Designing a minibinder against a TerD domain-containing protein

Target, a TerD domain-containing protein: MGLGWEPAYRGKDIDLDASVIAYGPQRNHIDSCYFGKLQIVNGAIRHHGDNLTGEGGGDDEVITVDLGRLPMDVTGLVFTVNSFSGQKFTEVAKAYCRLLDATTGEELVRFDLTGAEAQTGVIMAKLIRQFSGEWEMTAMGDFVKSRTVRGMVKPAAQAL

Starting binder: GRNRISRRDLKRIIRKILAAVRRFKRNGEEEADVVFPVPEEEEDYDDDDDDNAEVLQDHVDDFSDRFGADITVEIEDGHLYLRIRKQ

Predicted structure:
């Protein structure tokens, strides 16, 4: 998952946060990866912050997920973006979020957040472990009133 | 109020609190009291200040649960007073 934006020219800086929320088979919250918790699920999900390597074209925040390292009790992942600084996406000048397959370099989904909706959170995508053991991705784009990943936990669970 | 947190400083404050709680836990301490300065911003605080206090408290509550600690935060006169106690 990559998140990129440009600072506003006038007024206050915009601070967007990328997060990944992990769930179990009963839509139970397992853990959340965000700026306040950089590694979850024994390091299978990692928030890199400022440690961009230049891969995928200039993302400001990156979270990596190693699907093969996820224990079997992790069956759902939800990818979210929040405006931590409190501006609604309608106030965002240039911003996007995307999901990338790191092994192929394929961009699986991209959302333009620039002037999107008058909300502070978005559920970008979900990954659901299938009975086969494979993961199925669904692109979403569901907006939520929340400045933090903590407020996304319940709406995201309901989307599973 | 005079003890408001700017949105600009809020994430920095949360990160400092997290670092202090991690040190407390890592060191096996029974109690810690930490004071650090927070910049006061005077004119741009409208309706955002109440939301920022709630966001701060939500993170403090999360850290209390995660680290098994009692954490209290007070902001007064440009300083944040952080009190950490083992549960």
């Amino acid at each position: 998952m990559g998140l990129g934006w440009e600072p506003a020219y006038r007024g206050k800086d915009i601070d967007l946060d990328a997060s990944v929320i992990a769930y179990g088979p009963q839509r139970n919250h397992i853990d959340s990866c965000y700026f306040g918790k950089l590694q979850i699920v024994n390091g299978a999900i990692r928030h890199h912050g400022d440690n961009l390597t230049g891969e995928g074209g200039g993302d400001d925040e990156v979270i990596t997920v190693d699907l093969g390292r996820l224990p079997m009790d992790v069956t759902g992942l939800v990818f979210t973006v929040n405006s931590f600084s409190g501006q609604k996406f309608t106030e965002v000048a240039k911003a996007y979020c995307r999901l990338l397959d790191a092994t192929t370099g394929e961009e699986l989904v991209r959302f333009d957040l620039t002037g999107a909706e008058a909300q502070t959170g978005v559920i970008m995508a979900k990954l659901i472990r299938q009975f086969s053991g494979e993961w199925e991705m669904t692109a979403m784009g569901d907006f939520v009133k929340s400045r933090t990943v903590r407020g996304m936990v319940k709406p995201a669970a309901q989307a599973l | 109020g005079r003890n408001r947190i700017s949105r600009r400083d809020l994430k920095r404050i949360i990160r400092k609190i997290l670092a202090a709680v991690r040190r407390f836990k890592r060191n096996g301490e029974e109690e810690a009291d930490v004071v650090f300065p927070v910049p006061e911003e005077e004119e741009d605080y409208d309706d955002d200040d109440d939301d920022n206090a709630e966001v701060l408290q939500d993170h403090v509550d999360d850290f209390s649960d995660r680290f098994g600690a009692d954490i209290t935060v007070e902001i007064e006169d440009g300083h944040l007073y952080l009190r950490i106690r083992k549960q």

All structures and binding outcomes here are computed predictions, not measurements.

1. Problem: R15Y replaces an arginine in the binder's first helix that only grazes the target's Phe35. Does predicted binding go down relative to the starting design? Solution: No, it goes up instead, and this variant becomes the incumbent, the best design so far and the base for further replacements. Tyr15 rests against target Phe35, probably because an aromatic ring suits that nonpolar side chain better than a flexible, charged arginine does.

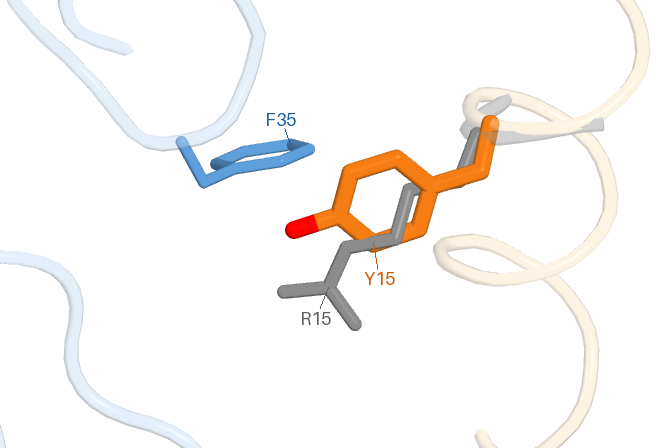
R15Y beside target Phe35, with the old side chain in gray, the new one in orange and the target residue in blue. In every panel, a dashed line is a polar contact in that particular model; the text counts only contacts that most of the models share.

2. Problem: L10Y replaces a first-helix leucine that lies against the target's Phe84. Does this make a weaker binder in the prediction? Solution: Yes, a weaker one, so Leu10 stays. The tyrosine still meets Phe84, and binder Arg8 gains a salt bridge to target Asp13, so the contacts do not explain the loss. The larger, more polar ring may simply fit less well.

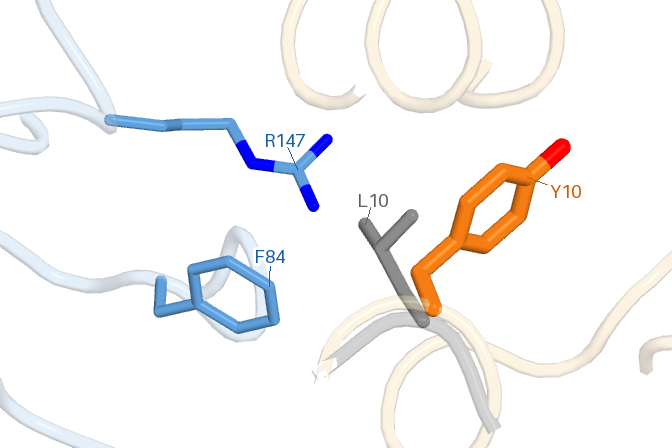
L10Y with target Phe84 and Arg147.

3. Problem: D44E lengthens an acidic residue in a binder loop that has no lasting contact with the target. Rank it against the incumbent: which is predicted to bind more strongly? Solution: Neither; they look equivalent, and Asp44 is retained. Glu44 also stays clear of the target, which is presumably why this conservative replacement makes little difference.

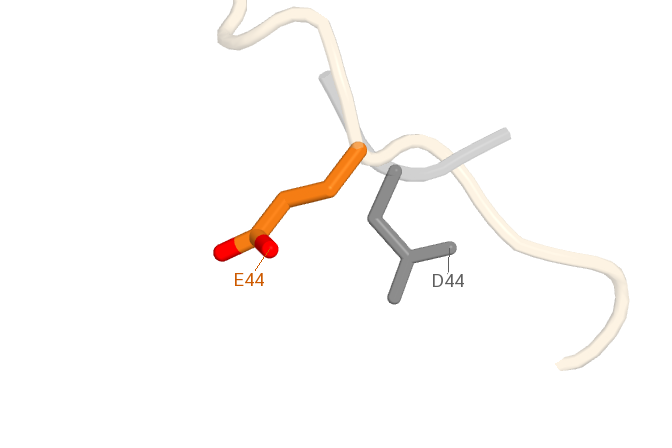
D44E, with no target residue near enough to draw.

4. Problem: L18T replaces a first-helix leucine that sits against the target's Gly36. Is modelled binding tightened or loosened? Solution: Greatly loosened, by the look of it, and the incumbent stands. The variant cannot be placed reliably on the target, so its contacts are unknown. Glycine leaves the backbone exposed, and leucine may cover it in a way that the shorter, polar threonine cannot. Threonine is also less favorable in a helix.

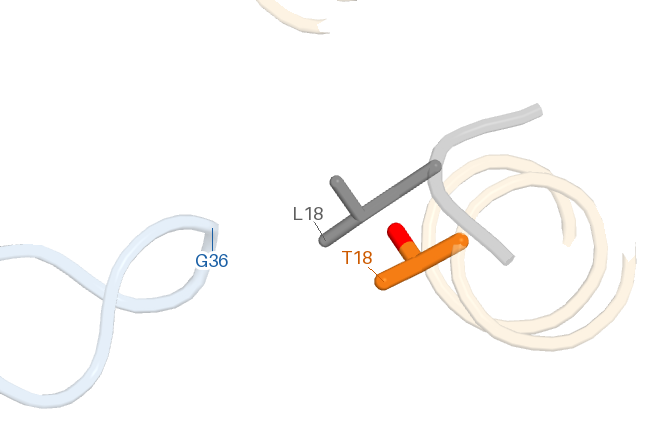
L18T next to target Gly36.

5. Problem: N52E/D61Q/R66Q alters the binder's second helix. Asn52 hydrogen-bonds to target Arg147, Asp61 just brushes target Arg150, and Arg66 hydrogen-bonds to the backbone of target Gly36 while lying against the similarly charged target Lys37. Does the combination improve or worsen predicted binding? Solution: It improves it, and all three replacements join the incumbent. Glu52 forms a salt bridge with Arg147, Gln61 settles against Arg150, and Gln66 keeps the Gly36 and Lys37 contacts without the positive charge. Better charge matching is a plausible reason, though no single replacement can be credited.

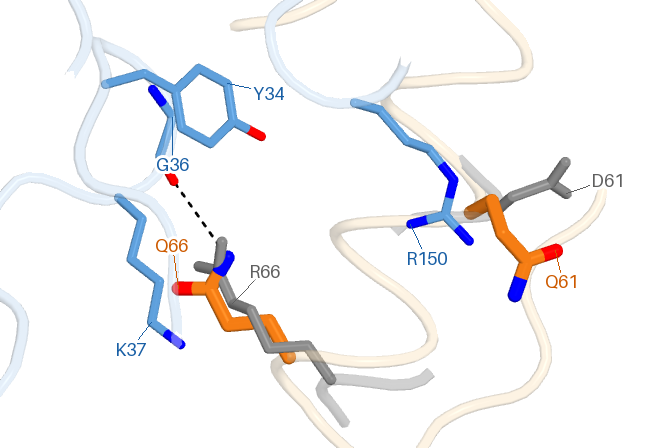
R66Q and D61Q with target Tyr34, Gly36, Lys37 and Arg150.

6. Problem: Q61Y puts a ring in place of the second-helix glutamine that leans on the target's Arg150. Does predicted binding go down? Solution: No, it stays level, and the incumbent keeps Gln61. Tyr61 lies against the same arginine. Aromatic rings can interact well with arginine, but here the ring seems to offer nothing beyond what glutamine provides.

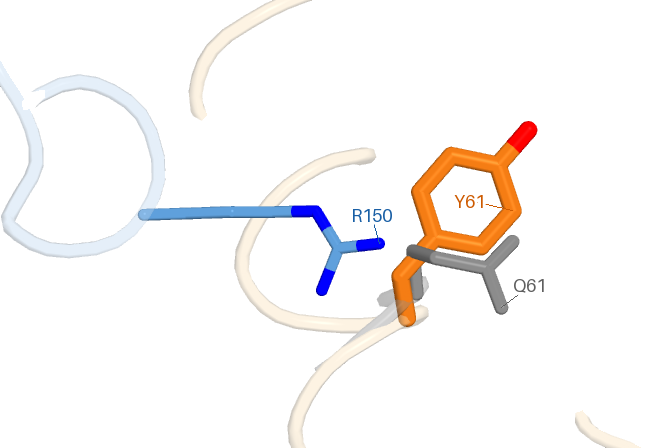
Q61Y beside target Arg150.

7. Problem: D62L replaces a second-helix aspartate that touches and hydrogen-bonds to the target's Tyr34. Is the variant expected to be a weaker binder? Solution: Not weaker; stronger, in fact, and it becomes the incumbent. Leu62 nestles against target Tyr34 and Arg150, while binder Asp58 gains a salt bridge to Arg150 and binder Asp65 loses one. Nonpolar contact with the tyrosine ring and the arginine's hydrocarbon stem may be worth more than the former hydrogen bond.

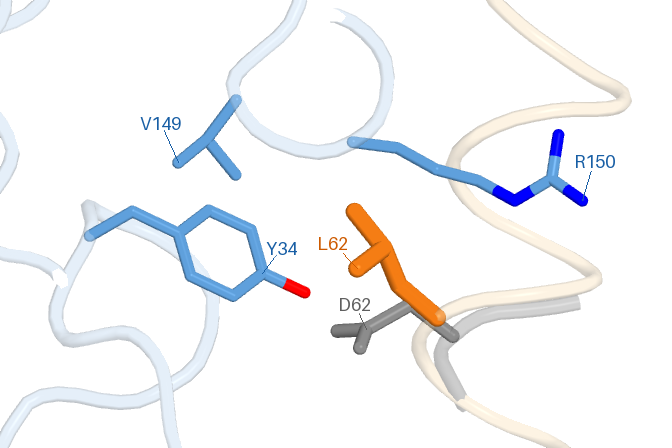
D62L among target Tyr34, Val149 and Arg150.

8. Problem: V35T replaces a valine in the binder's first strand that does not consistently touch the target. Set against the incumbent, which binds more strongly in the model? Solution: Neither; the two look alike, and Val35 remains. Threonine does not engage the target either, and its similar branched shape probably suits the strand about as well.

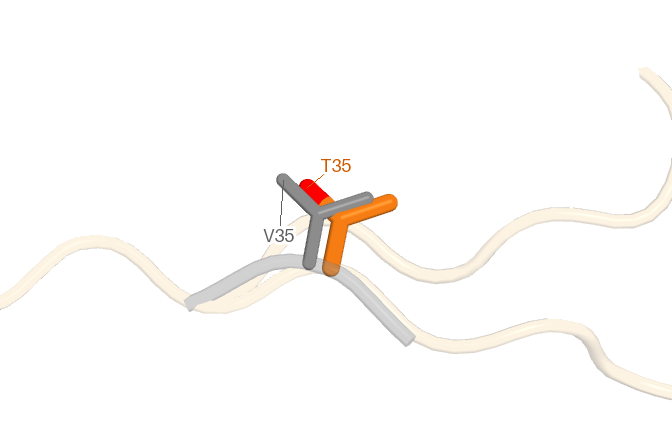
V35T, with no target residue within drawing distance.

9. Problem: I14V/Q61Y/I75V changes three parts of the binder. Ile14 in the first helix touches target Phe35 and Phe84, Gln61 in the second helix touches target Arg150, and Ile75 in the second strand has no regular partner on the target. Is predicted binding tightened or loosened? Solution: Seemingly neither, so none is carried forward. Val14 keeps Phe35 but loses Phe84, Tyr61 meets Arg150, and Val75 remains out of contact. The shorter side chain at position 14 appears tolerable, although opposing effects could be cancelling.

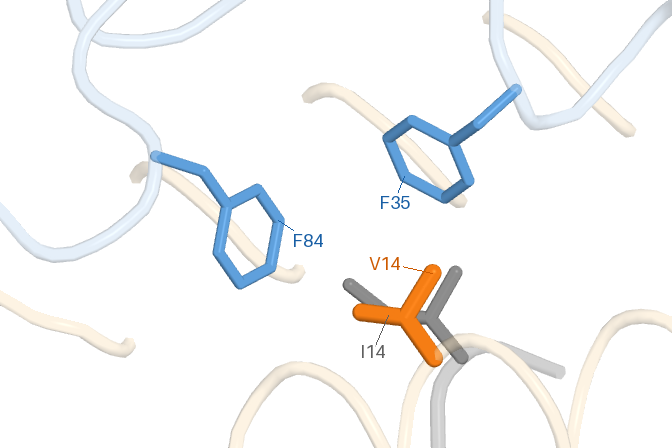
I14V with target Phe35 and Phe84.

10. Problem: L10F/K11F/Y15F lines the first helix with phenylalanines. Leu10 touches target Phe84, and Tyr15 touches target Phe35 and hydrogen-bonds to target Asp50. Lys11 lies against the target's Asp15, Phe35, Leu52 and Phe84, with salt bridges to its Asp15, Asp17 and Asp50. Does the variant improve or worsen computed binding? Solution: It worsens it sharply and is set aside. No trustworthy bound arrangement emerges. Removing the lysine's charge from the cluster of aspartates is a likely cause, but the replacements are not separated here.

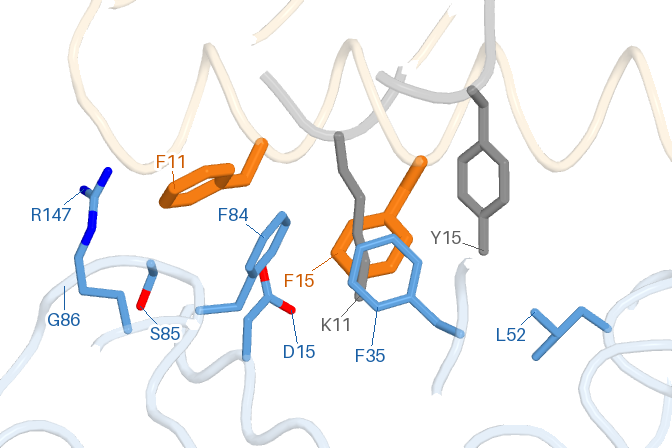
K11F and Y15F with nearby target residues, including Asp15, Phe35, Leu52 and Phe84.

11. Problem: Q61Y returns on its own, now with Leu62 beside it in the binder's second helix. Gln61 still rests on target Arg150. Does predicted binding drop in this setting? Solution: No, it holds level, and the incumbent is unchanged. Tyr61 again contacts Arg150, suggesting that either neutral side chain serves, whether its neighbor is aspartate or leucine.

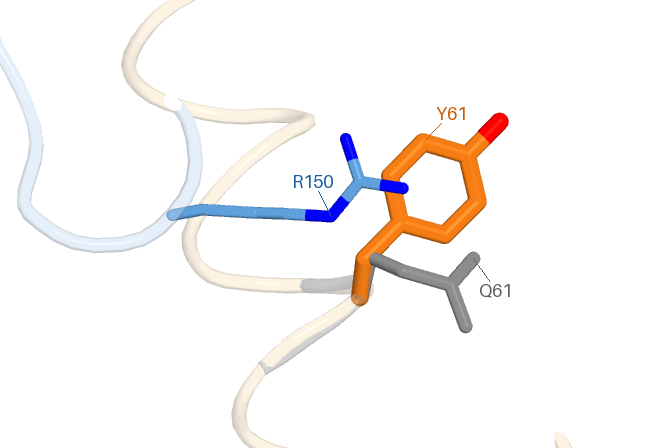
Q61Y and target Arg150.

12. Problem: K11Y/L18R/Q66F spans both helices. It replaces the lysine that pairs with the target's Asp15, Asp17 and Asp50, the leucine over target Gly36, and the glutamine against target Lys37. Does it make a weaker predicted binder? Solution: Yes, a far weaker one, and the incumbent stays. The model finds no convincing placement for it. Lys11 and Leu18 are both lost in earlier variants that fare poorly, so either loss could be responsible, and a contribution from binder Phe66 cannot be excluded.

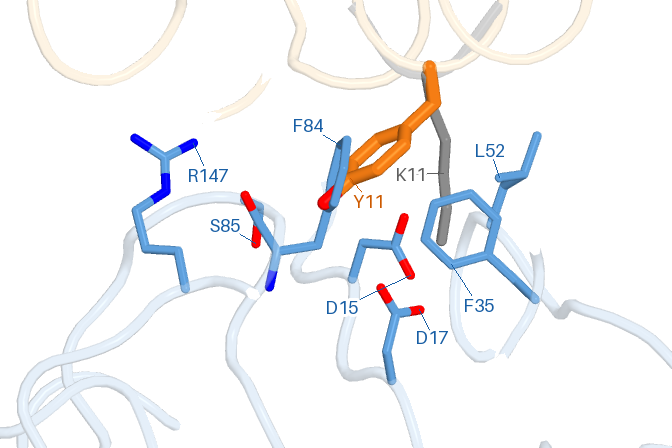
K11Y, with the variant laid onto the earlier design's pose, near target Asp15, Asp17, Phe35, Leu52 and Phe84.

13. Problem: Y15W/V55Y/Q66T enlarges two binder side chains and shortens another. In the first helix, Tyr15 meets target Phe35 and Asp50. In the second, Val55 sits among target Phe84, Arg147 and Thr148, and Gln66 touches target Lys37. Which is predicted to bind more strongly, variant or incumbent? Solution: The incumbent, by a wide margin, so it is kept. The variant's position on the target is too uncertain to read contacts from. Tyrosine may overfill the space that valine occupies, though the bulky tryptophan or the threonine in a helix could also matter.

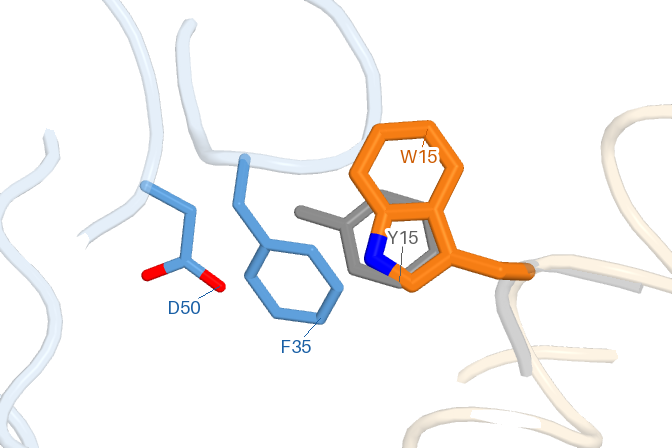
Y15W, with the variant superimposed on the earlier design's pose, beside target Phe35 and Asp50.

14. Problem: D51Y replaces a second-helix aspartate that lies against the target's Arg147. Is modelled binding tightened or loosened? Solution: Loosened, it appears, so Asp51 stays. Tyr51 still touches Arg147 and adds a hydrogen bond to the backbone of target Ser85, but binder Glu52 loses its salt bridge to Arg147. The new bond probably does not repay the loss of acidic partners around that arginine.

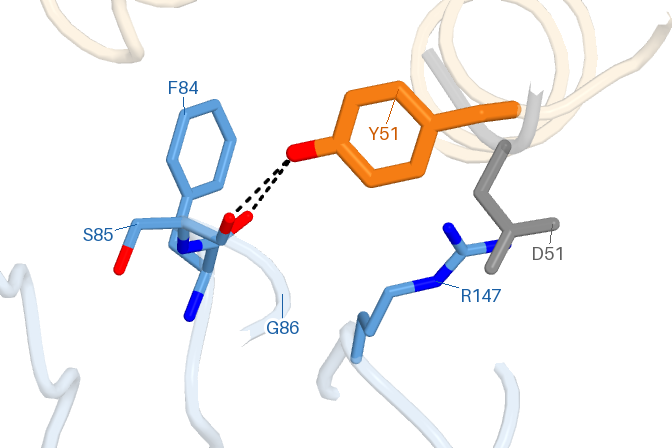
D51Y with target Phe84, Ser85, Gly86 and Arg147.

15. Problem: Y15F removes the hydroxyl from the first-helix tyrosine that rests on target Phe35 and hydrogen-bonds to target Asp50. Does this improve or worsen predicted binding? Solution: Neither; it looks neutral, and Tyr15 is retained. Phe15 keeps the contact with Phe35, while the hydrogen bond disappears and binder Ile14 loses touch with Phe35. This suggests that the ring, more than the hydroxyl, accounts for the benefit of R15Y.

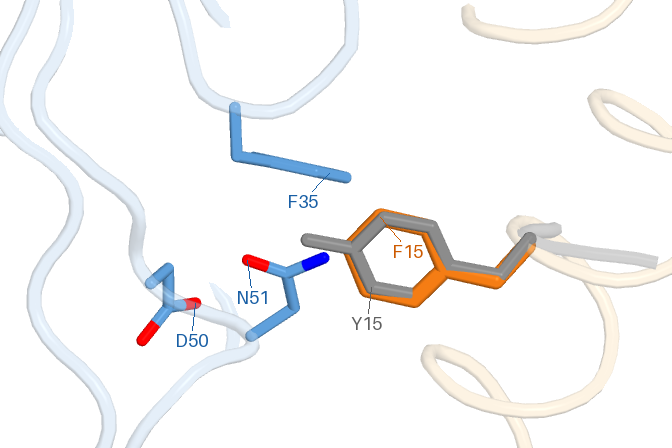
Y15F near target Phe35, Asp50 and Asn51.

16. Problem: L62K replaces the second-helix leucine that lies against the target's Tyr34 and Arg150. Does predicted binding go down? Solution: Yes, it goes down steeply, and Leu62 remains. No dependable complex is obtained. A positive charge beside Arg150 is probably repelled, which would fit with both aspartate and leucine faring better at this position.

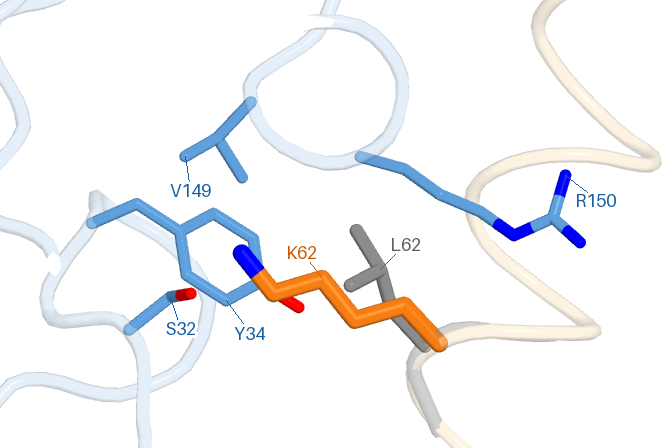
L62K, with the variant laid onto the earlier design's pose, among target Ser32, Tyr34, Val149 and Arg150.

The best design overall is variant 7, which carries R15Y/N52E/D61Q/D62L/R66Q. It is predicted to bind far better than the starting design, and its interface is modelled with confidence.

Final binder: GRNRISRRDLKRIIYKILAAVRRFKRNGEEEADVVFPVPEEEEDYDDDDDDEAEVLQDHVQLFSDQFGADITVEIEDGHLYLRIRKQ

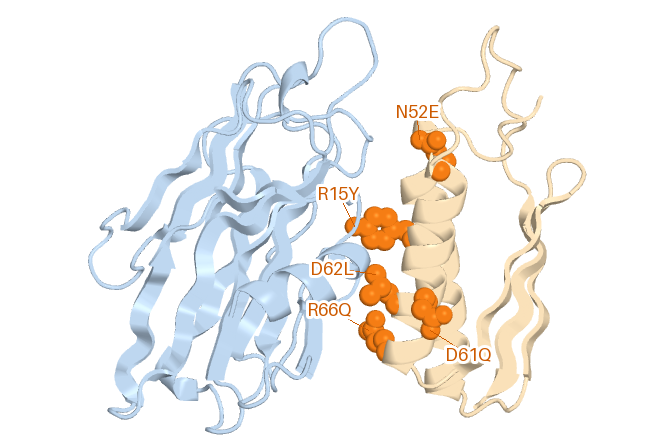
The whole final complex, with the target in pale blue, the binder in pale orange and the side chains that differ from the start as orange spheres.

The predictions favor a binder whose two helices cover the target's Tyr34, Phe35 and Phe84 and complement the charges around them. On the first helix, that means nonpolar side chains at positions 10 and 14, tyrosine or phenylalanine at 15 against target Phe35, and leucine at 18 over target Gly36. Binder Arg7 hydrogen-bonds to the backbone of target Ser85. Binder Lys11 appears central, pairing with target Asp15, Asp17 and Asp50, although it is only ever replaced alongside other residues.

On the second helix, the predictions favor acidic or neutral side chains facing the target's basic residues: Asp51 and Glu52 at target Arg147, Asp58 and either glutamine or tyrosine at 61 by target Arg150, and Gln66 beside target Lys37. The binder's compact Val55 and its His59 both contact target Phe84 and Thr148, and leucine is the best residue tried at 62, against target Tyr34 and Arg150. Conservative replacements away from the interface make little predicted difference. The choices to avoid are tyrosine at binder position 10 or 51, threonine at 18 and lysine at 62, and, less certainly, removing Lys11 or adding bulk at 55.